User: The target is a bacterial HPr domain-containing protein.

Target sequence: MQQVFVKFDDVDQVRNFVNVVNTVEANFELGSGRRIVDPKSILGVFALDLARPQRLVCDSDDSSMLEKISPFLVREKVG

Starting nanobody, numbered sequentially along the chain: EVQLVESGGGLVQPGGSLRLSCTTSTSISSINIVGWYRQAPGKQRELVASIKDSGSTRYADSMKGRFTISRDNARNTVFLEMNNLTTEDTAVYYCNARDYTDGGEITPYWGQGTQVTVSS

Modelled complex:
Amino acid sequence: MQQVFVKFDDVDQVRNFVNVVNTVEANFELGSGRRIVDPKSILGVFALDLARPQRLVCDSDDSSMLEKISPFLVREKVG
Amino acid sequence: EVQLVESGGGLVQPGGSLRLSCTTSTSISSINIVGWYRQAPGKQRELVASIKDSGSTRYADSMKGRFTISRDNARNTVFLEMNNLTTEDTAVYYCNARDYTDGGEITPYWGQGTQVTVSS
Repeated sequence: MQQVFVKFDDVDQVRNFVNVVNTVEANFELGSGRRIVDPKSILGVFALDLARPQRLVCDSDDSSMLEKISPFLVREKVG
Repeated sequence: EVQLVESGGGLVQPGGSLRLSCTTSTSISSINIVGWYRQAPGKQRELVASIKDSGSTRYADSMKGRFTISRDNARNTVFLEMNNLTTEDTAVYYCNARDYTDGGEITPYWGQGTQVTVSS
């Protein structure tokens, strides 16, 4: 399993992120604690507090996933 | 709340086979994804196989066709058939269920795990 943090600067980034995630054959979870959403669902992503970085968990170890989502990655851990 | 009960783990010799079962407390047809994960000592938990309510399956590349996931909706059970086992398959195997809402929220459930030990 891989765990990274992502953040979105605007709605276009959210849409692009959801499109990219939909090209990856893996099970994802976005968020943590009380609210976890399917990042393949744009409605799900908008249910989160997008002002903060969000935890993305992927159950594939394929490194190509990280390359595809690299525009959204947060380089510093936030908690 | 969904409860998951794993069974079928145990000790087996290399080259042997085991069949794991994961029985859910609610109808399996209402659960979007059920999967098997494993964790060996000193390693991170990794996907073994998953099956969606549509019947679509996914396998980790390292399983190379040795494992088969299937579901029996009438018995609320998901199976993992494991063949040609090696010592590297020794791990605790966990059942995971994911229930999705129309709004895209996920509720994950985990079983307690069942030990599989491959040793001569």

All structures and binding outcomes here come from computation rather than experiment.

The first mutant is R98N+Y100L+E105Q, in the binder's CDR3. R98 lies against target N27 and forms a salt bridge with E29, Y100 rests on target D38, and E105 pairs with target R35. How does it stack up against the starting design on predicted binding?

Expert: Far behind it. The mutant has no reliable modelled placement on the target. Neutral amides cannot form the original salt bridges, and leucine lacks tyrosine's ring and hydroxyl. Any of these losses could matter, and the starting design remains the best so far.

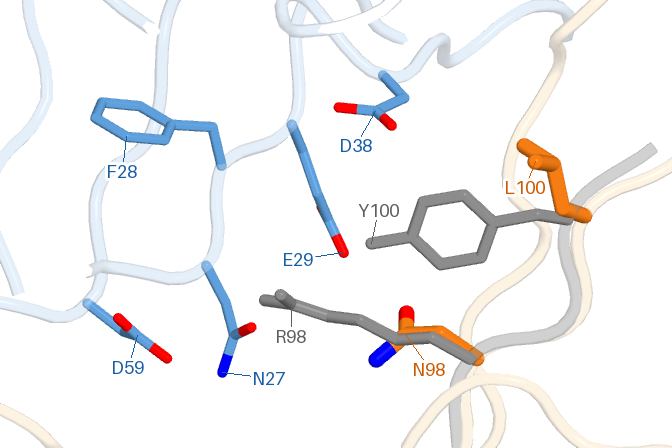
R98N and Y100L are overlaid on the earlier pose near target N27, F28, E29, D38 and D59, with old side chains gray, new ones orange and target residues blue. Here and below, any dashes link polar atoms that lie close in one sampled model; the text counts only contacts that most of the models share.

User: The binder's D102, in CDR3, only grazes L43 in a target helix. How does D102->A change affinity?

Expert: It is predicted to lower it sharply, leaving the binding position uncertain. So faint a contact does not explain this. Aspartate often stabilizes turns by hydrogen bonding to nearby backbone, so D102 may help shape CDR3.

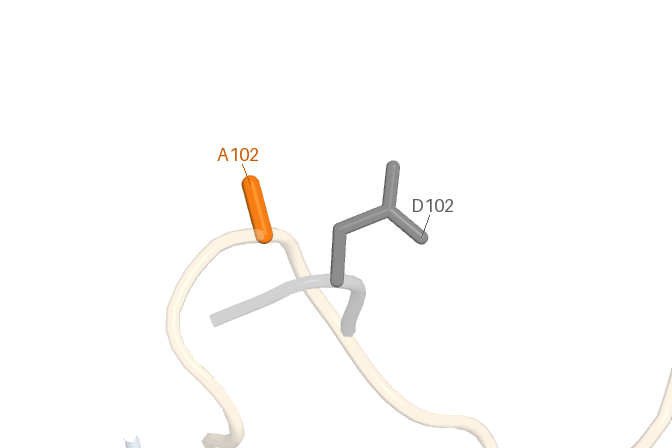
D102->A is shown with no target residue close enough to draw.

User: In CDR2, R58 lies against target E25 and A26 and forms a salt bridge with D59. Does R58->N gain or lose affinity?

Expert: It loses a great deal in the prediction, and no dependable complex emerges. Asparagine is shorter and uncharged, so this acidic patch of target loops probably needs arginine's reach, its positive charge or both.

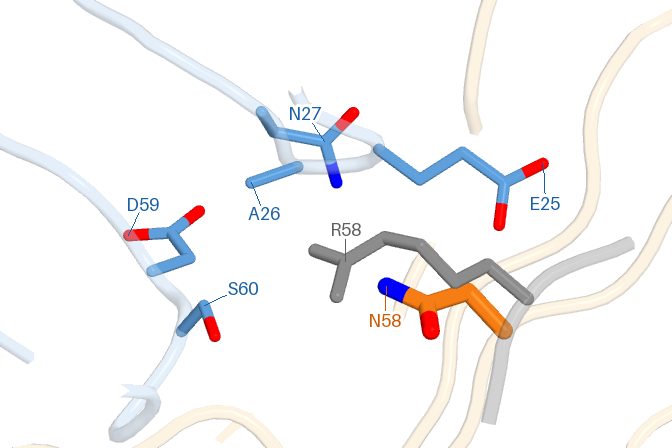
R58->N is shown near target E25, A26, N27, D59 and S60.

User: Next is I33S+G103E+I106Y. In CDR1, I33 brushes target N27. In CDR3, G103 makes a backbone hydrogen bond with target G44, while I106 makes one with target I36 and nestles against E29, I36, V37 and D38. How does this compare with the best design so far?

Expert: It is predicted to fall far behind, and its contacts cannot be read reliably. Tyrosine may crowd the space that isoleucine fills, and glutamate may restrict the loop, but the effects of the edits cannot be separated.

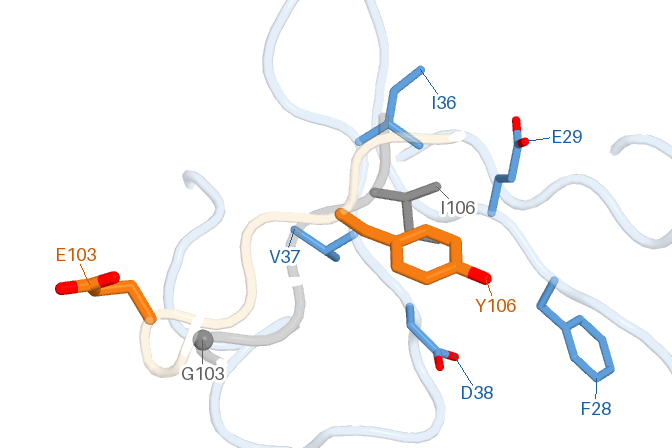
I106Y and G103E are shown with target F28, E29, I36, V37 and D38.

User: What does R98->V do to affinity on its own? The binder's arginine touches target N27 and pairs with E29.

Expert: Predicted affinity drops steeply, with no convincing docked arrangement. This isolates position 98. A short hydrocarbon side chain cannot pair with E29 on the target's strand, which suggests that a long, positive one is important here.

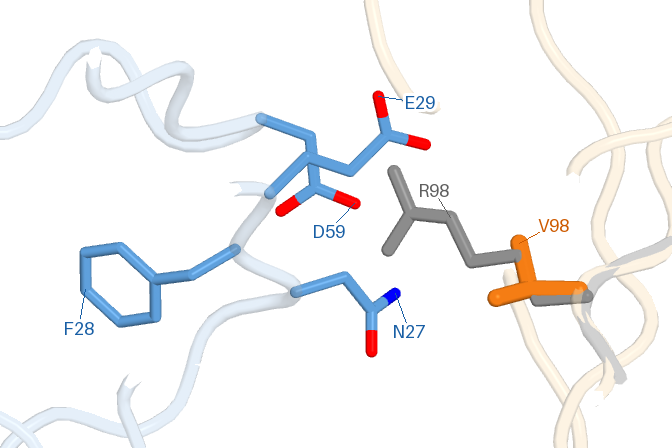
R98->V is overlaid on the earlier pose near target N27, F28, E29 and D59.

User: R58Y+R98L+E105Y replaces the binder's partners for target D59, E29 and R35, respectively. Is that a gain or a loss?

Expert: A large predicted loss, with the complex left unresolved. The new side chains offer bulk but no charge. Hydrophobic surface seems a poor substitute for salt bridges here, although the share due to each edit is unknown.

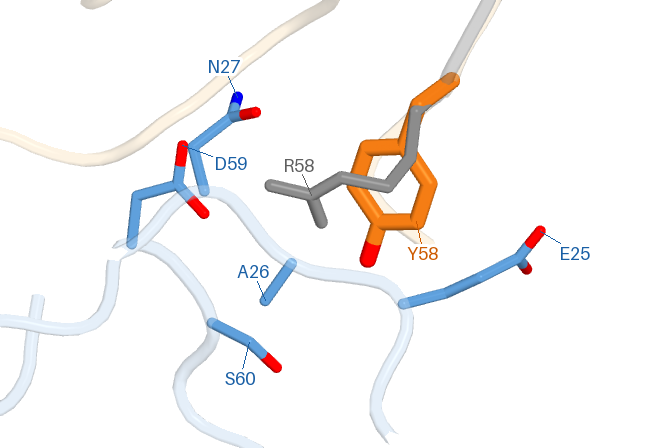
R58->Y is overlaid on the earlier pose near target E25, A26, N27, D59 and S60.

User: In R58S+G103V+E105D, the edited binder residues are those that pair with target D59, bond to the backbone of G44 and pair with R35. Where does it stand?

Expert: Far behind the best design so far in the prediction, without a trustworthy pose. Losing R58 could be enough, given R58->N. Valine also limits backbone flexibility, and aspartate keeps the charge at 105 but shortens its reach.

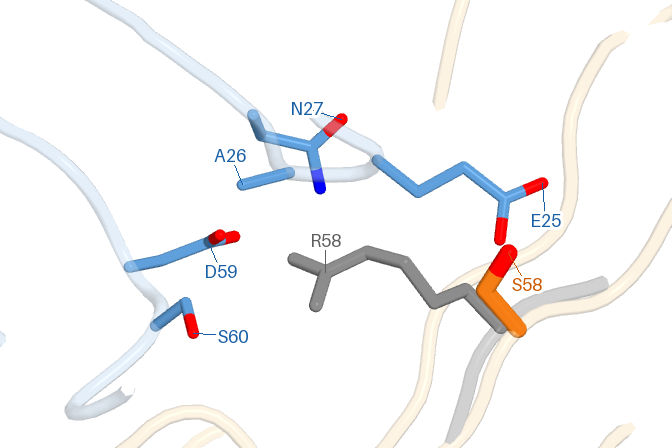
R58->S is overlaid on the earlier pose near target E25, A26, N27, D59 and S60.

User: The binder's S50, in CDR2, makes only light contact with target N27. How does S50->Y affect affinity?

Expert: It probably lowers it, and the model cannot place the mutant with confidence. A light contact need not mean spare room, and a large ring may crowd the target or neighbouring binder side chains.

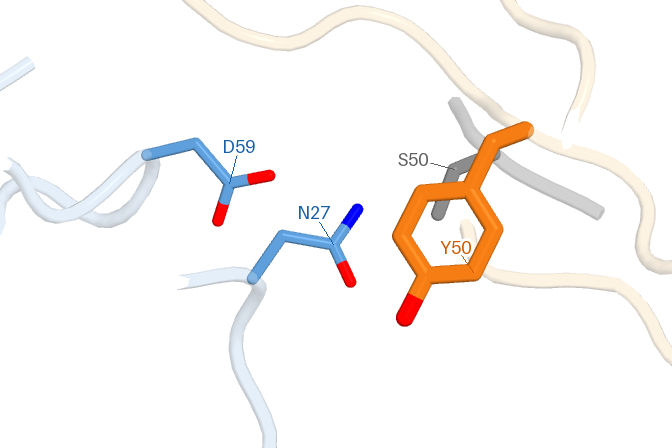
S50->Y is shown near target N27 and D59.

User: The binder's Y100 rests against target D38. Does Y100->V alone gain or lose affinity?

Expert: It is expected to lose affinity, and its position on the target is uncertain. Tyrosine's broad ring may cover this surface or support CDR3 in a way that the smaller valine cannot.

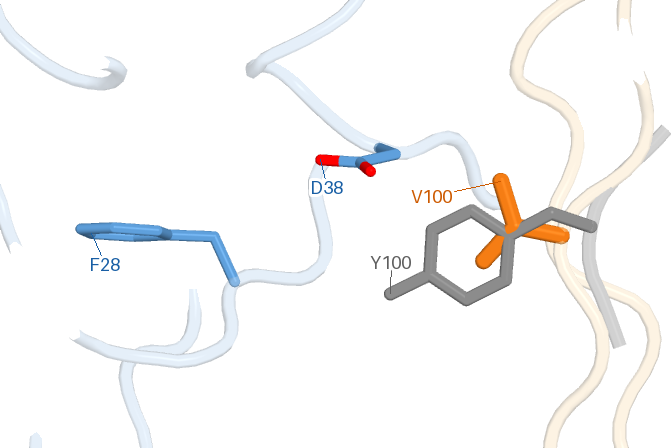
Y100->V is shown near target F28 and D38.

User: Now take I33T+G104I+I106W. The binder's I33 grazes target N27, G104 makes a backbone hydrogen bond with D38, and I106 sits against E29 and I36 through D38. How does it stack up?

Expert: Far behind in predicted binding, with no credible placement. Isoleucine and tryptophan add bulk where CDR3 runs backbone to backbone with a target loop. They may push the chains apart, though no single edit can be blamed.

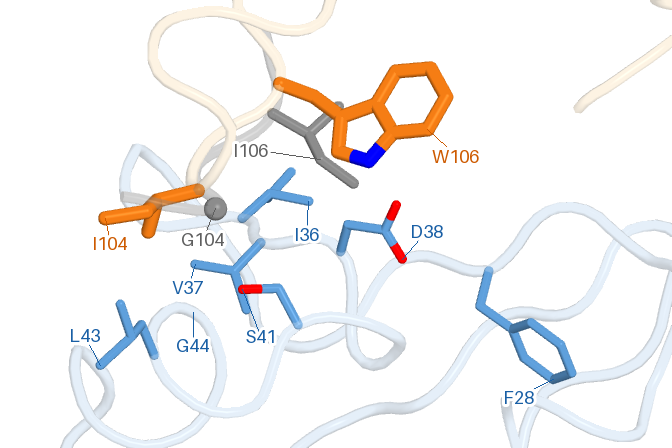
I106W and G104I are shown near target F28, I36, V37, D38, S41, L43 and G44.

User: Toward the end of CDR3, P108 lightly touches target E29 and I36. How does P108->L change affinity?

Expert: It probably raises it. L108 settles against target E29, and the binder's R98 gains a hydrogen bond to the backbone of target F28. Leucine may cover the hydrocarbon part of E29 better, while removing proline may let the loop adjust. This becomes the best design so far, and L108 is carried forward.

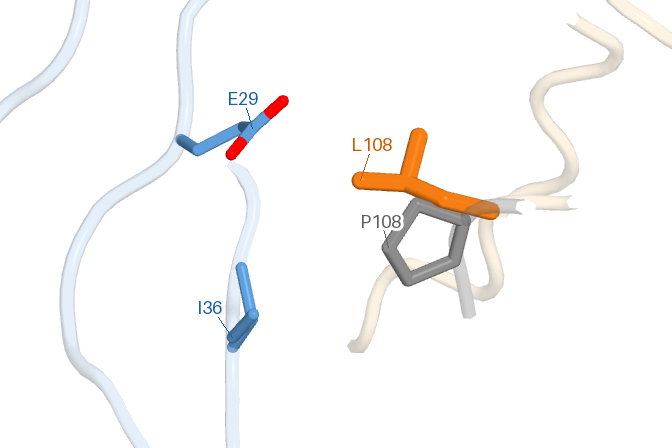
P108->L is shown near target E29 and I36.

User: On that design comes Y100H+G103T+I106V. The binder's Y100 contacts target D38, G103 bonds to G44, and I106 contacts E29 and I36 through D38. Gain or loss?

Expert: A predicted loss. H100 only skims target D38. T103 keeps the backbone bond to G44, so that bond does not require glycine. V106 keeps its bond to I36 and its contacts with that loop but no longer reaches E29, and the salt bridge from R98 to E29 also disappears. The smaller side chains at 100 and 106 may together loosen the fit.

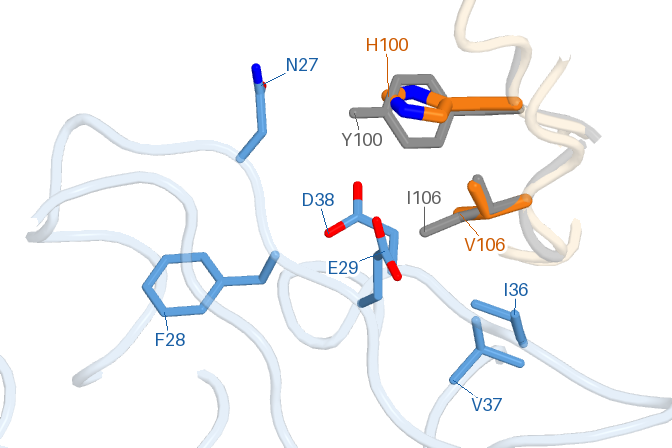
I106V and Y100H are shown near target N27, F28, E29, I36, V37 and D38.

User: In S50P+G104R+I106V, the binder's S50 brushes target N27, G104 bonds to the backbone of D38, and I106 lies against E29 and I36 through D38. How does it compare with the best design so far?

Expert: It is predicted to trail far behind, with no dependable pose. V106 still allowed a modelled complex in the previous mutant, so suspicion falls on the other edits. Proline may distort the binder's strand, and arginine may not fit where glycine approaches the target.

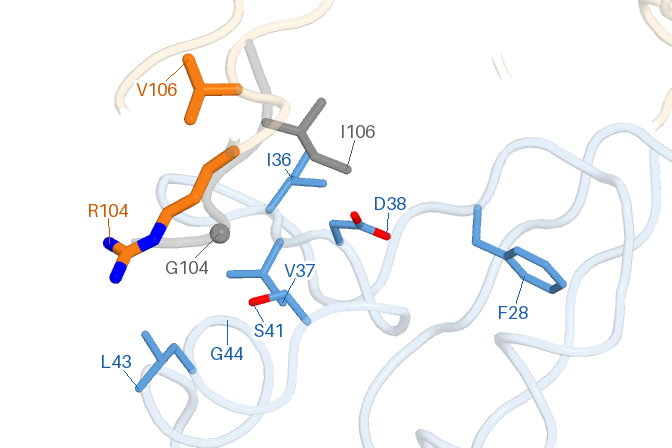
I106V and G104R are overlaid on the earlier pose near target F28, I36, V37, D38, S41, L43 and G44.

User: What does I33S+G103N+E105D do to affinity? The binder's I33 grazes target N27, G103 bonds to G44, and E105 pairs with R35.

Expert: It is predicted to lower it greatly. S33 still grazes N27 and D105 still pairs with R35, but N103 loses the backbone bond and only brushes L43 and G44. That loss may contribute, as may poorer support for the loops from the small, polar S33.

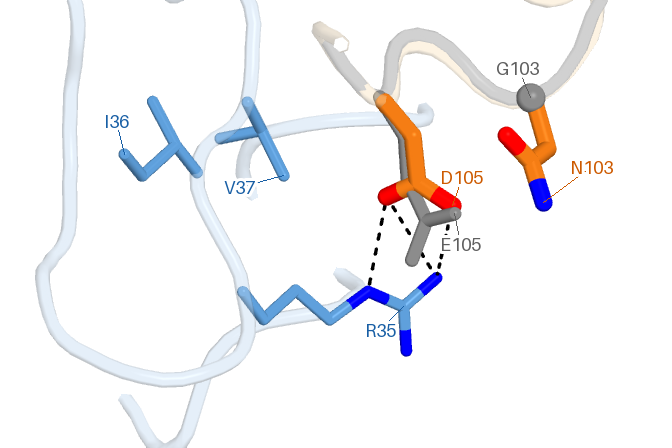
E105D and G103N are shown with target R35, I36 and V37.

User: Next is I28V+I33V+T101S. The binder's I28 in CDR1 and T101 in CDR3 have no lasting target contact, and I33 just reaches target N27. Does it gain or lose affinity?

Expert: It gains predicted affinity. V28 and S101 remain clear of the target and V33 still brushes N27, so the contacts do not explain the gain. Each edit trims one carbon while keeping similar chemistry, which might help the loops settle. All three are carried forward together with L108 as the best design so far.

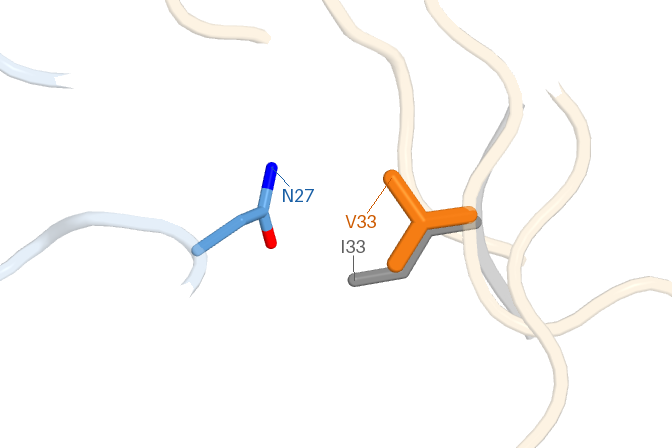
I33->V is shown near target N27.

User: The binder's S56, in CDR2, makes no persistent contact with the target. How does S56->G stack up?

Expert: Roughly level in the prediction. G56 stays out of contact too, so this side chain probably contributes little. The best design so far keeps S56.

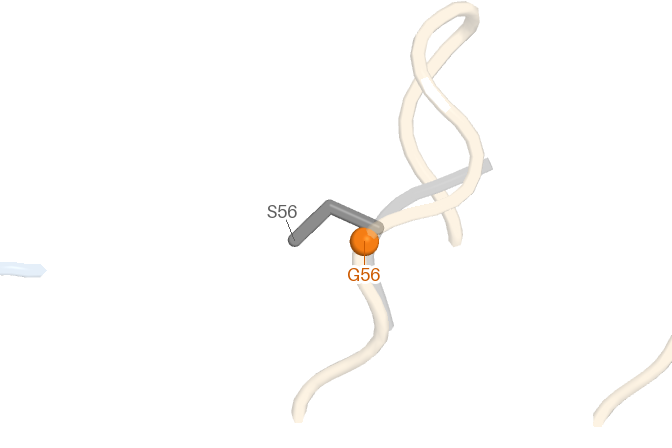
S56->G is shown with no target residue close enough to draw.

User: With L108, V28, V33 and S101 now in the binder, Y100 still rests on target D38. How does Y100->V change affinity here?

Expert: It probably lowers it. V100 keeps contact with D38, but the binder's R98 switches its salt bridge from target E29 to D38, and E105 loses its pairing with R35. This suggests that tyrosine helps hold the surrounding charged pairs in place.

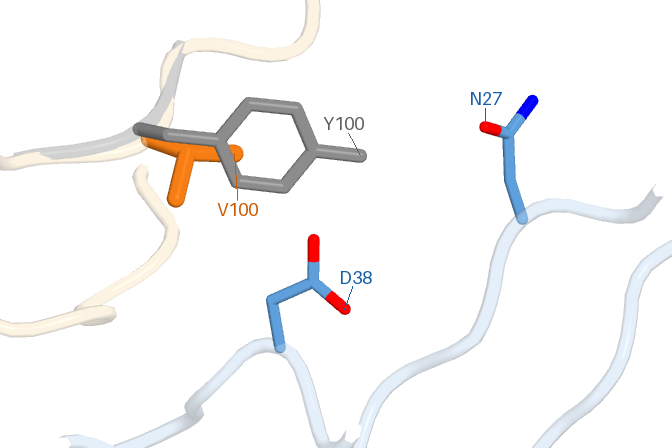
Y100->V is shown near target N27 and D38.

User: Which design is best overall?

Expert: The one carrying I28V+I33V+T101S+P108L. It is predicted to bind far better than the start, with moderate confidence in the modelled interface.

Final sequence: EVQLVESGGGLVQPGGSLRLSCTTSTSVSSINVVGWYRQAPGKQRELVASIKDSGSTRYADSMKGRFTISRDNARNTVFLEMNNLTTEDTAVYYCNARDYSDGGEITLYWGQGTQVTVSS

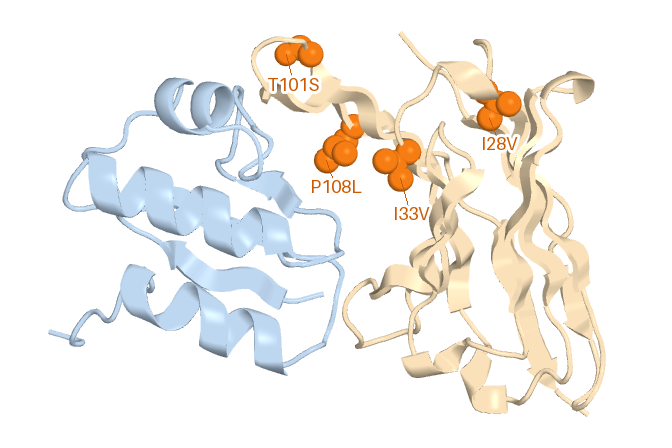
The final complex shows the target in pale blue and the binder in pale orange, with side chains that differ from the start as orange spheres.

User: What does this target want from a binder?

Expert: The predictions favor long, positive side chains facing its acidic residues: R58 for target D59, and R98 for target E29 and the backbone of F28. An acidic residue at binder position 105 complements target R35, though that position is never edited alone. In the binder's framework, Y37 hydrogen bonds to target D59 and L47 lies against it, while E46 sits near the like charge of target D61. All three are untested.

In CDR3, the predictions favor tyrosine at 100 against target D38, leucine at 108 against E29, and aspartate at 102, perhaps for loop shape. G103, G104 and I106 supply backbone bonds to target G44, D38 and I36, and are best kept, although the evidence comes only from combined edits. V28, V33 and S101 are favored as a set.

The predictions argue against neutralizing either arginine, shrinking Y100, removing D102, putting a large ring at 50 or adding bulk where CDR3 meets the target's backbone.